# Substitutions in a minibinder for a Bacilli dTTP/UTP pyrophosphatase

An isoleucine sits among polar neighbors on a helix of the target, a dTTP/UTP pyrophosphatase from Bacilli. A 92-residue minibinder addresses this patch and the nearby loops with its second and third helices.

Target: MQYILASQSPRRKELLARVVADFQTVPADIDETPYPSEQPIDYVQRMAIQKAATILKYYPEAVVIGSDTSVVCQNQILGKPQDKNDAKSMLEMLSGQTHEVYTAVSIQSKDKVVNFISKAAVTFYPLTEEEIAQYLLDDEYKDKAGAYAVQGVASKFIQSIEGDYYAIVGLPVAALYQTLKQF

Starting binder: GEEENRRLAVLYRAQTREALAQMAAAVEAGRPSAYVYHYASAVQYYALLARVSGEPEEIYYRKKAALLDRMEAFLEEMRRERERRRRRRRRR

All structures here are predicted, and every binding outcome is computed from them rather than measured. Substitutions are in the binder, and each variant is built on and compared with the reference, the best design so far.

## Q to G at position 44, R to K at 51, R to K at 79

Binder Q44 grazes target V113, R51 grazes D111, and R79 lies loosely against D31 and Y35. Do these substitutions give the target a stronger predicted partner?

Yes, a stronger one, which becomes the reference. K51 packs against D111, while G44 and K79 remain marginal contacts. The shorter lysine may fit better, but no single substitution can be credited.

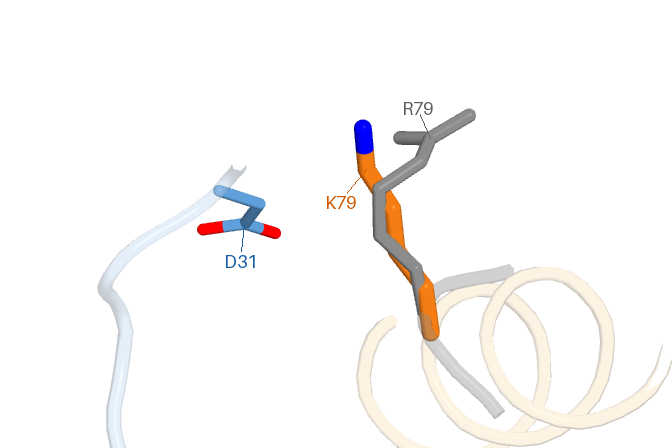
R to K at position 79 near target D31, with the old side chain gray, the new one orange and target residues blue. These views use one predicted model apiece and draw its polar contacts as dashes; the discussion ignores those that don't recur across predictions.

## S to T at position 33

Binder S33 hydrogen-bonds to target E38 and rests against E38 and D42. Is predicted binding worse or better with threonine?

Much worse, with no reliable docking. Threonine keeps the hydroxyl, so its extra methyl probably crowds this acidic spot.

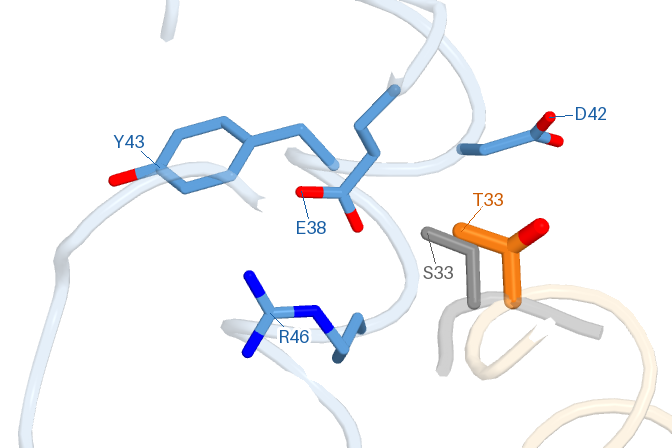
S to T at position 33, with target E38, D42, Y43 and R46.

## R to T at position 82

Binder R82 forms a salt bridge with target D31 and touches T33 and P36. Is it true that threonine would impair predicted recognition?

No, it improves, and this variant becomes the reference. T82 keeps only the P36 contact, while binder K79 now pairs with D31. A compact residue may suit this loop when a neighbor can supply the charge.

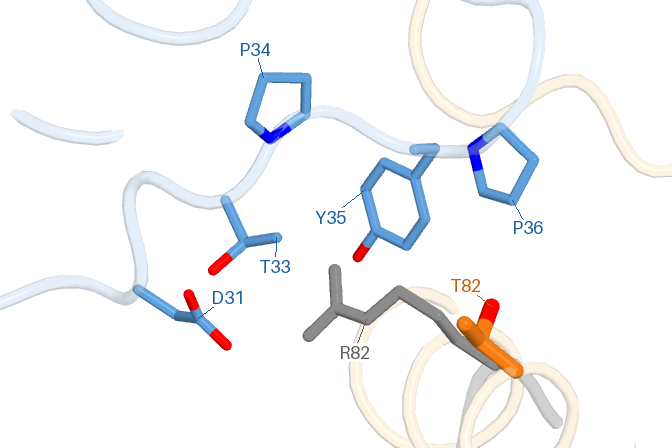
R to T at position 82, with target D31, T33, Y35 and P36.

## Y to H at position 37

Binder Y37 lies against target Q45. Is the histidine variant predicted to bind more tightly than the reference?

No, less tightly. H37 only brushes target I49, and binder K51 loses its contact with D111. The smaller ring apparently cannot cover Q45.

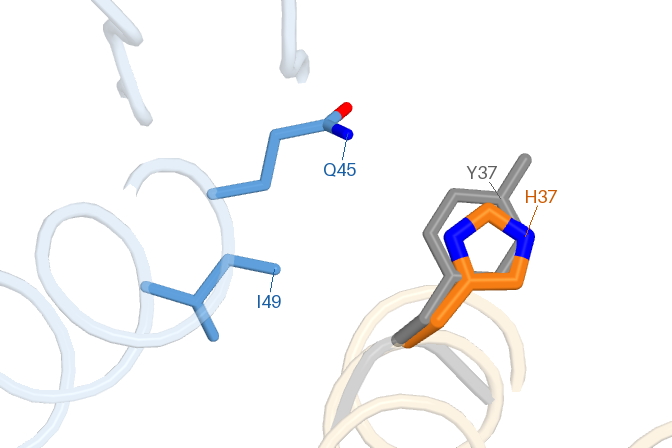
Y to H at position 37, with target Q45 and I49.

## V to A at position 36

Binder V36 nestles against target R46 and I49. Does alanine make a stronger predicted partner?

No, a far weaker one, without a dependable placement. Losing two methyl groups probably leaves a gap beside I49 and the arginine's nonpolar stem.

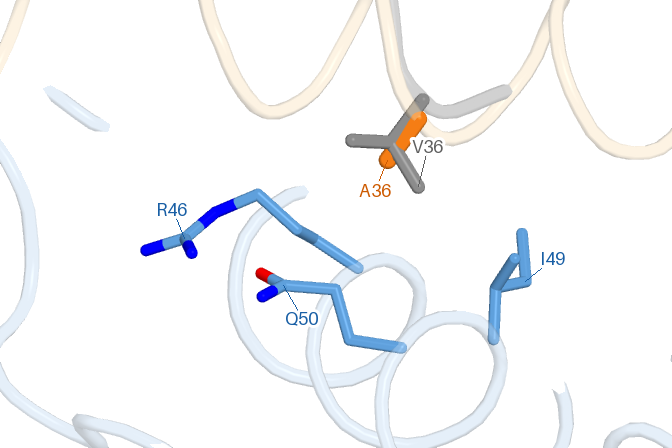
V to A at position 36, overlaid on the earlier pose, with target R46, I49 and Q50.

## A to Y at position 40, K to N at 51, K to R at 79

Binder A40 touches target I49, K51 meets D111, and K79 pairs with D31. Do these substitutions make modelled binding worse or better?

Much worse, and no convincing complex forms. Tyrosine may be too bulky beside I49, though the other substitutions could contribute.

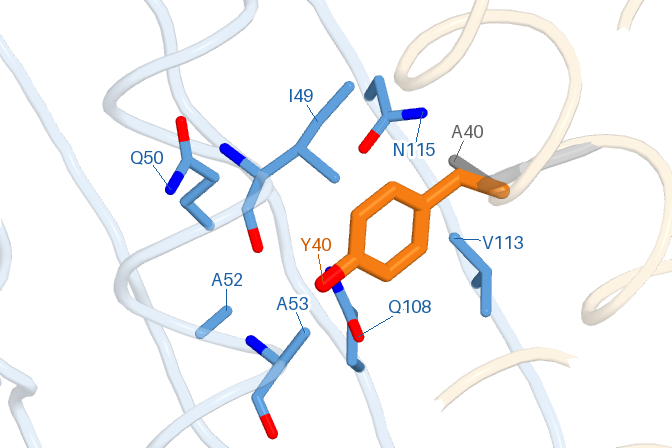
A to Y at position 40, overlaid on the earlier pose, with target residues including I49, A53 and V113.

## L to F at position 68

Binder L68 leans on target K57. Would phenylalanine impair predicted recognition?

No, recognition improves, and this variant becomes the reference. F68 spreads across target A53, T54 and K57, and binder D69 replaces E72 in the salt bridge to K57. The broad ring probably buries more of the helix surface.

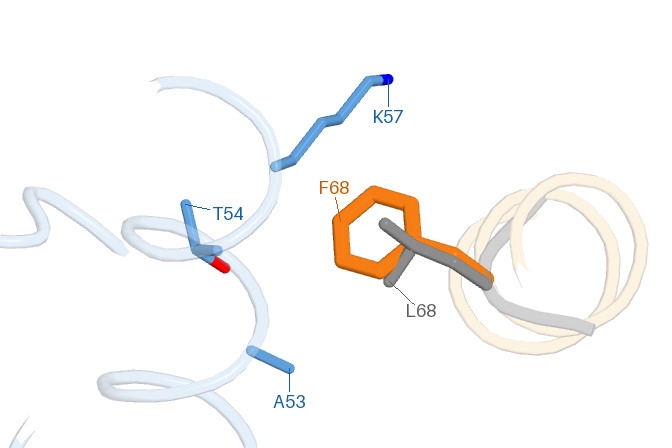
L to F at position 68, with target A53, T54 and K57.

## K to A at position 64

Binder K64 hydrogen-bonds to the backbone of target K110. Is the alanine variant expected to bind more tightly?

No, about as tightly, so the reference keeps K64. A64 makes no lasting contact, but binder Y61 settles against K110. That may compensate, or the original bond may add little.

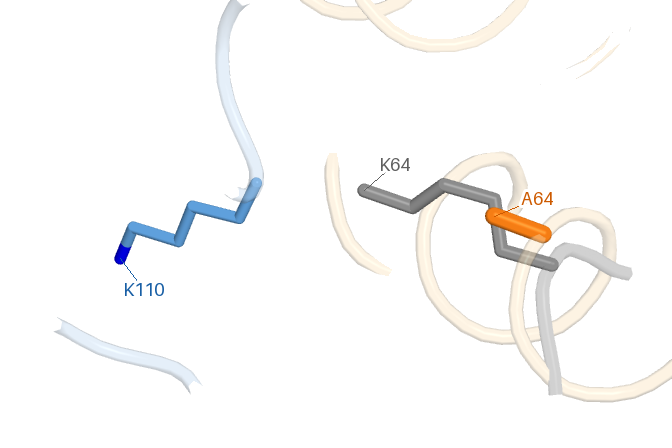
K to A at position 64, with target K110.

## A to M at position 40, L to H at 75, T to E at 82

Binder A40 meets target I49, and T82 meets P36. L75 rests against target Y35 and Q50, with a backbone hydrogen bond to Y35. Do these substitutions yield a stronger predicted partner?

No, a far weaker one, whose placement is uncertain. Bulk at 40, polarity at 75 and negative charge near target D31 are all plausible, inseparable causes.

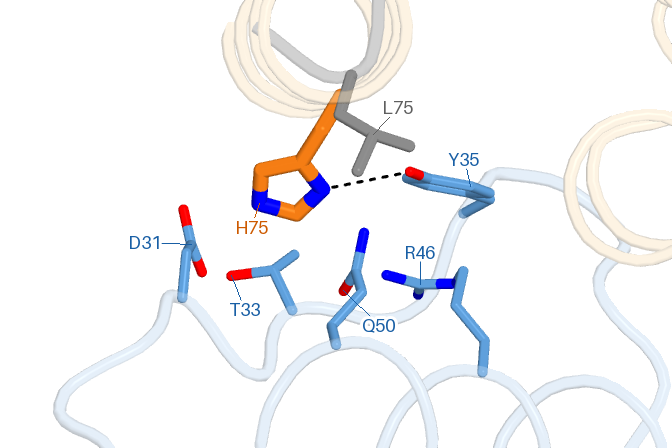
L to H at position 75, with target residues including Y35, R46 and Q50.

## A to F at position 40

Binder A40 presents just a methyl group to target I49. Is predicted binding worse or better with phenylalanine?

Much worse, with no reliable docking. This lone substitution suggests there is no room for a ring, consistent with the variants carrying the similarly large tyrosine and methionine.

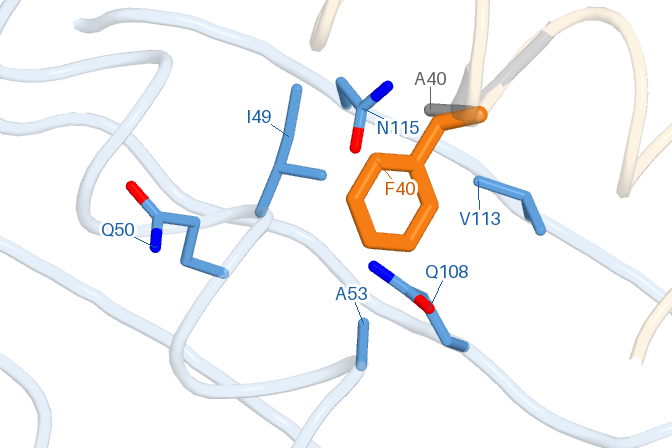
A to F at position 40, overlaid on the earlier pose, with target residues including I49, A53 and V113.

## Y to F at position 39

Binder Y39 covers target I49 and A53. Is it true that removing its hydroxyl would impair modelled recognition?

Yes, severely. F39 retains A53 but loses I49, while binder V36 gains a contact with Q50. The hydroxyl may help position the ring, but the contacts do not explain so large a drop.

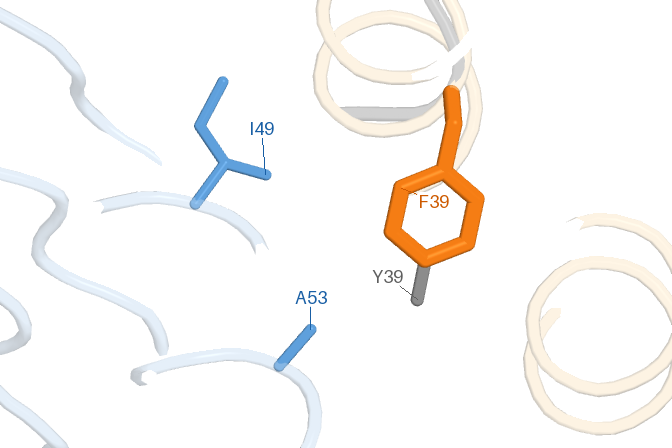
Y to F at position 39, with target I49 and A53.

## A to R at position 47, F to L at 68, D to E at 69

Binder A47 touches target D111, F68 spans A53, T54 and K57, and D69 pairs with K57. Is this variant predicted to bind more tightly?

No, far less tightly, and it finds no dependable position. An earlier reference docks with L68, so that reversal alone seems insufficient. Arginine may crowd the D111 loop despite its complementary charge, or E69 may contribute.

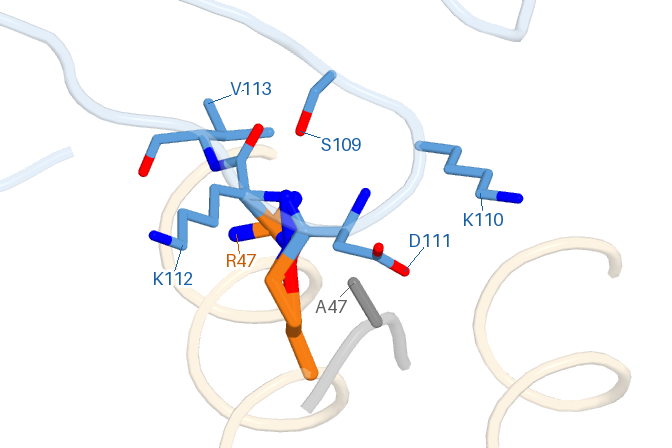
A to R at position 47, with target K110, D111, K112 and V113.

## V to G at position 36

Binder V36 fills the space beside target R46 and I49. Does glycine give a stronger predicted partner?

No, a far weaker one, with no convincing complex. As with alanine, lost nonpolar packing is the likely cause, and glycine may also loosen the helix.

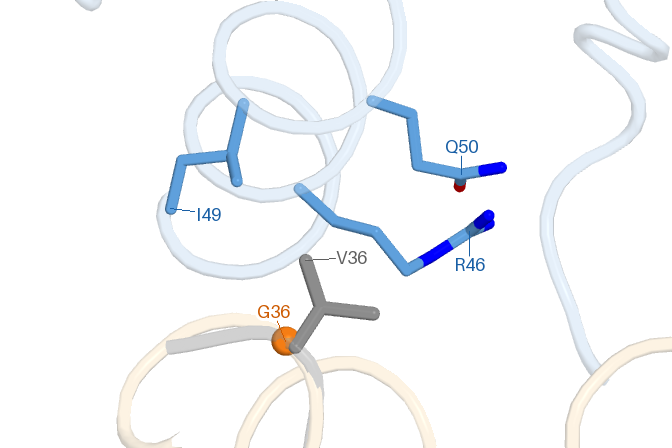
V to G at position 36, overlaid on the earlier pose, with target R46, I49 and Q50.

## L to P at position 75

Binder L75 touches target Q50 and engages Y35 through both packing and a backbone hydrogen bond. Is computed binding worse or better with proline?

Much worse, and the docking is unresolved. Proline lacks leucine's reach and an amide hydrogen, so it probably sacrifices packing and distorts the third helix.

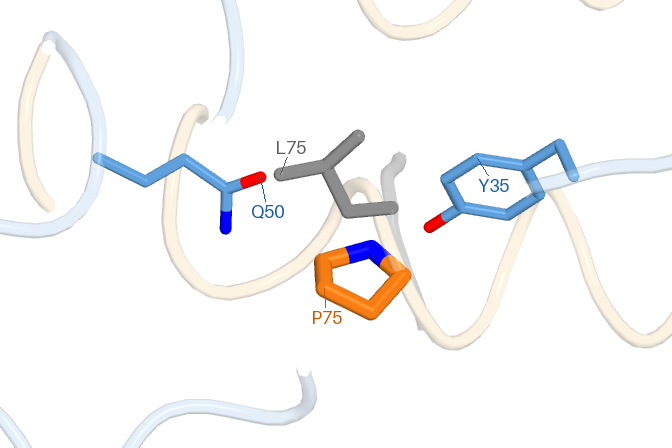
L to P at position 75, overlaid on the earlier pose, with target Y35 and Q50.

## S to P at position 33, A to I at 47, L to M at 75

Binder S33 bonds to target E38, A47 touches D111, and L75 contacts Y35 and Q50. Would these substitutions impair predicted recognition?

Yes, severely, leaving no trustworthy placement. Proline removes the hydroxyl that meets E38, isoleucine adds bulk, and methionine reshapes the packing, but their effects cannot be separated.

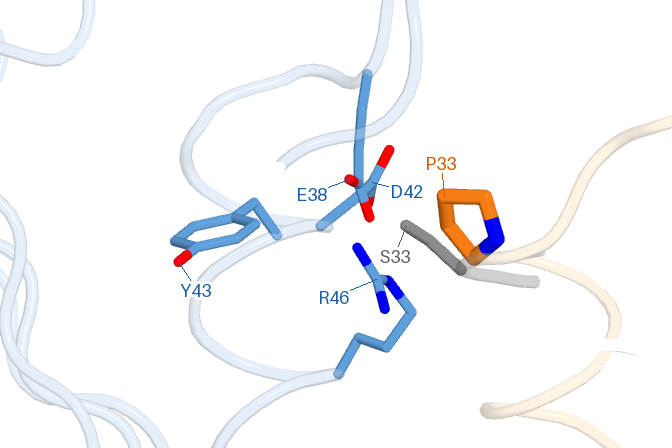
S to P at position 33, with target E38, D42, Y43 and R46.

## Y to Q at position 39

The ring of binder Y39 lies over target I49 and A53. Is the glutamine variant expected to bind more tightly?

No, far less tightly, without reliable docking. A flexible amide probably covers this nonpolar patch poorly. Since phenylalanine also fares badly, both ring and hydroxyl seem to matter.

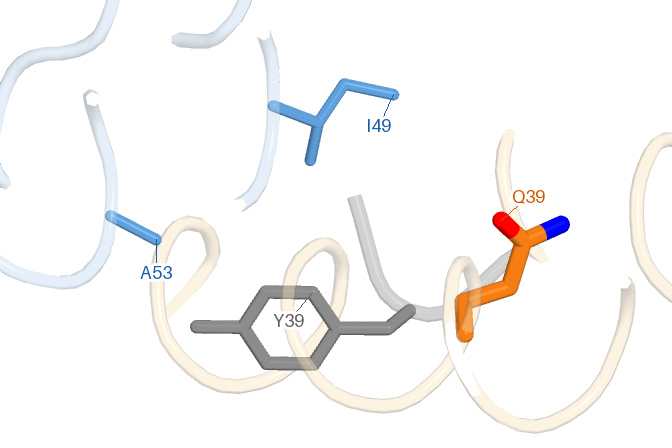
Y to Q at position 39, with target I49 and A53.

## What this target wants from a binder

The best design carries G44, K51, K79, T82 and F68. It has a confidently modelled interface and is predicted to bind far better than the start.

Final binder: GEEENRRLAVLYRAQTREALAQMAAAVEAGRPSAYVYHYASAVGYYALLAKVSGEPEEIYYRKKAALFDRMEAFLEEMKRETERRRRRRRRR

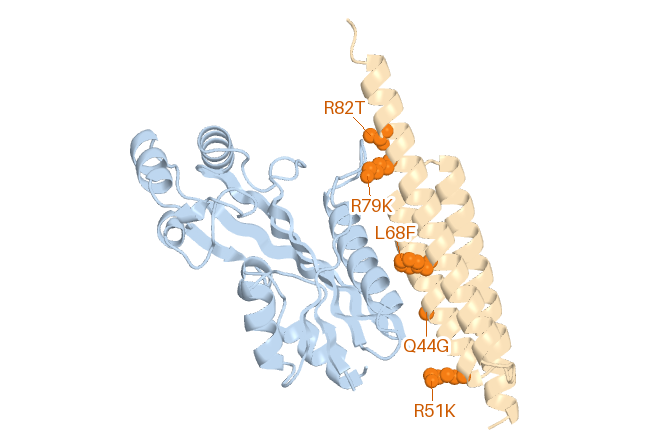
The final complex, with the target pale blue, the binder pale orange and side chains that differ from the start as orange spheres.

Around target I49, the predictions favor a close fit from the binder's second helix: valine at 36, tyrosine at 39 and a small alanine at 40. They also favor serine at 33 for target E38 and tyrosine at 37 for Q45.

On the third helix, they favor phenylalanine at 68 over target A53, T54 and K57, leucine at 75 against Y35, and compact threonine at 82 beside P36. Binder D69 and K79 supply salt bridges to target K57 and D31, though neither is tested alone, while K64 appears dispensable.

The predictions argue against shrinking 36 or 37, enlarging 40, placing proline at 75 and, less certainly, adding bulk at 47. At 33 and 39, they disfavor even the closest chemical relatives, threonine and phenylalanine.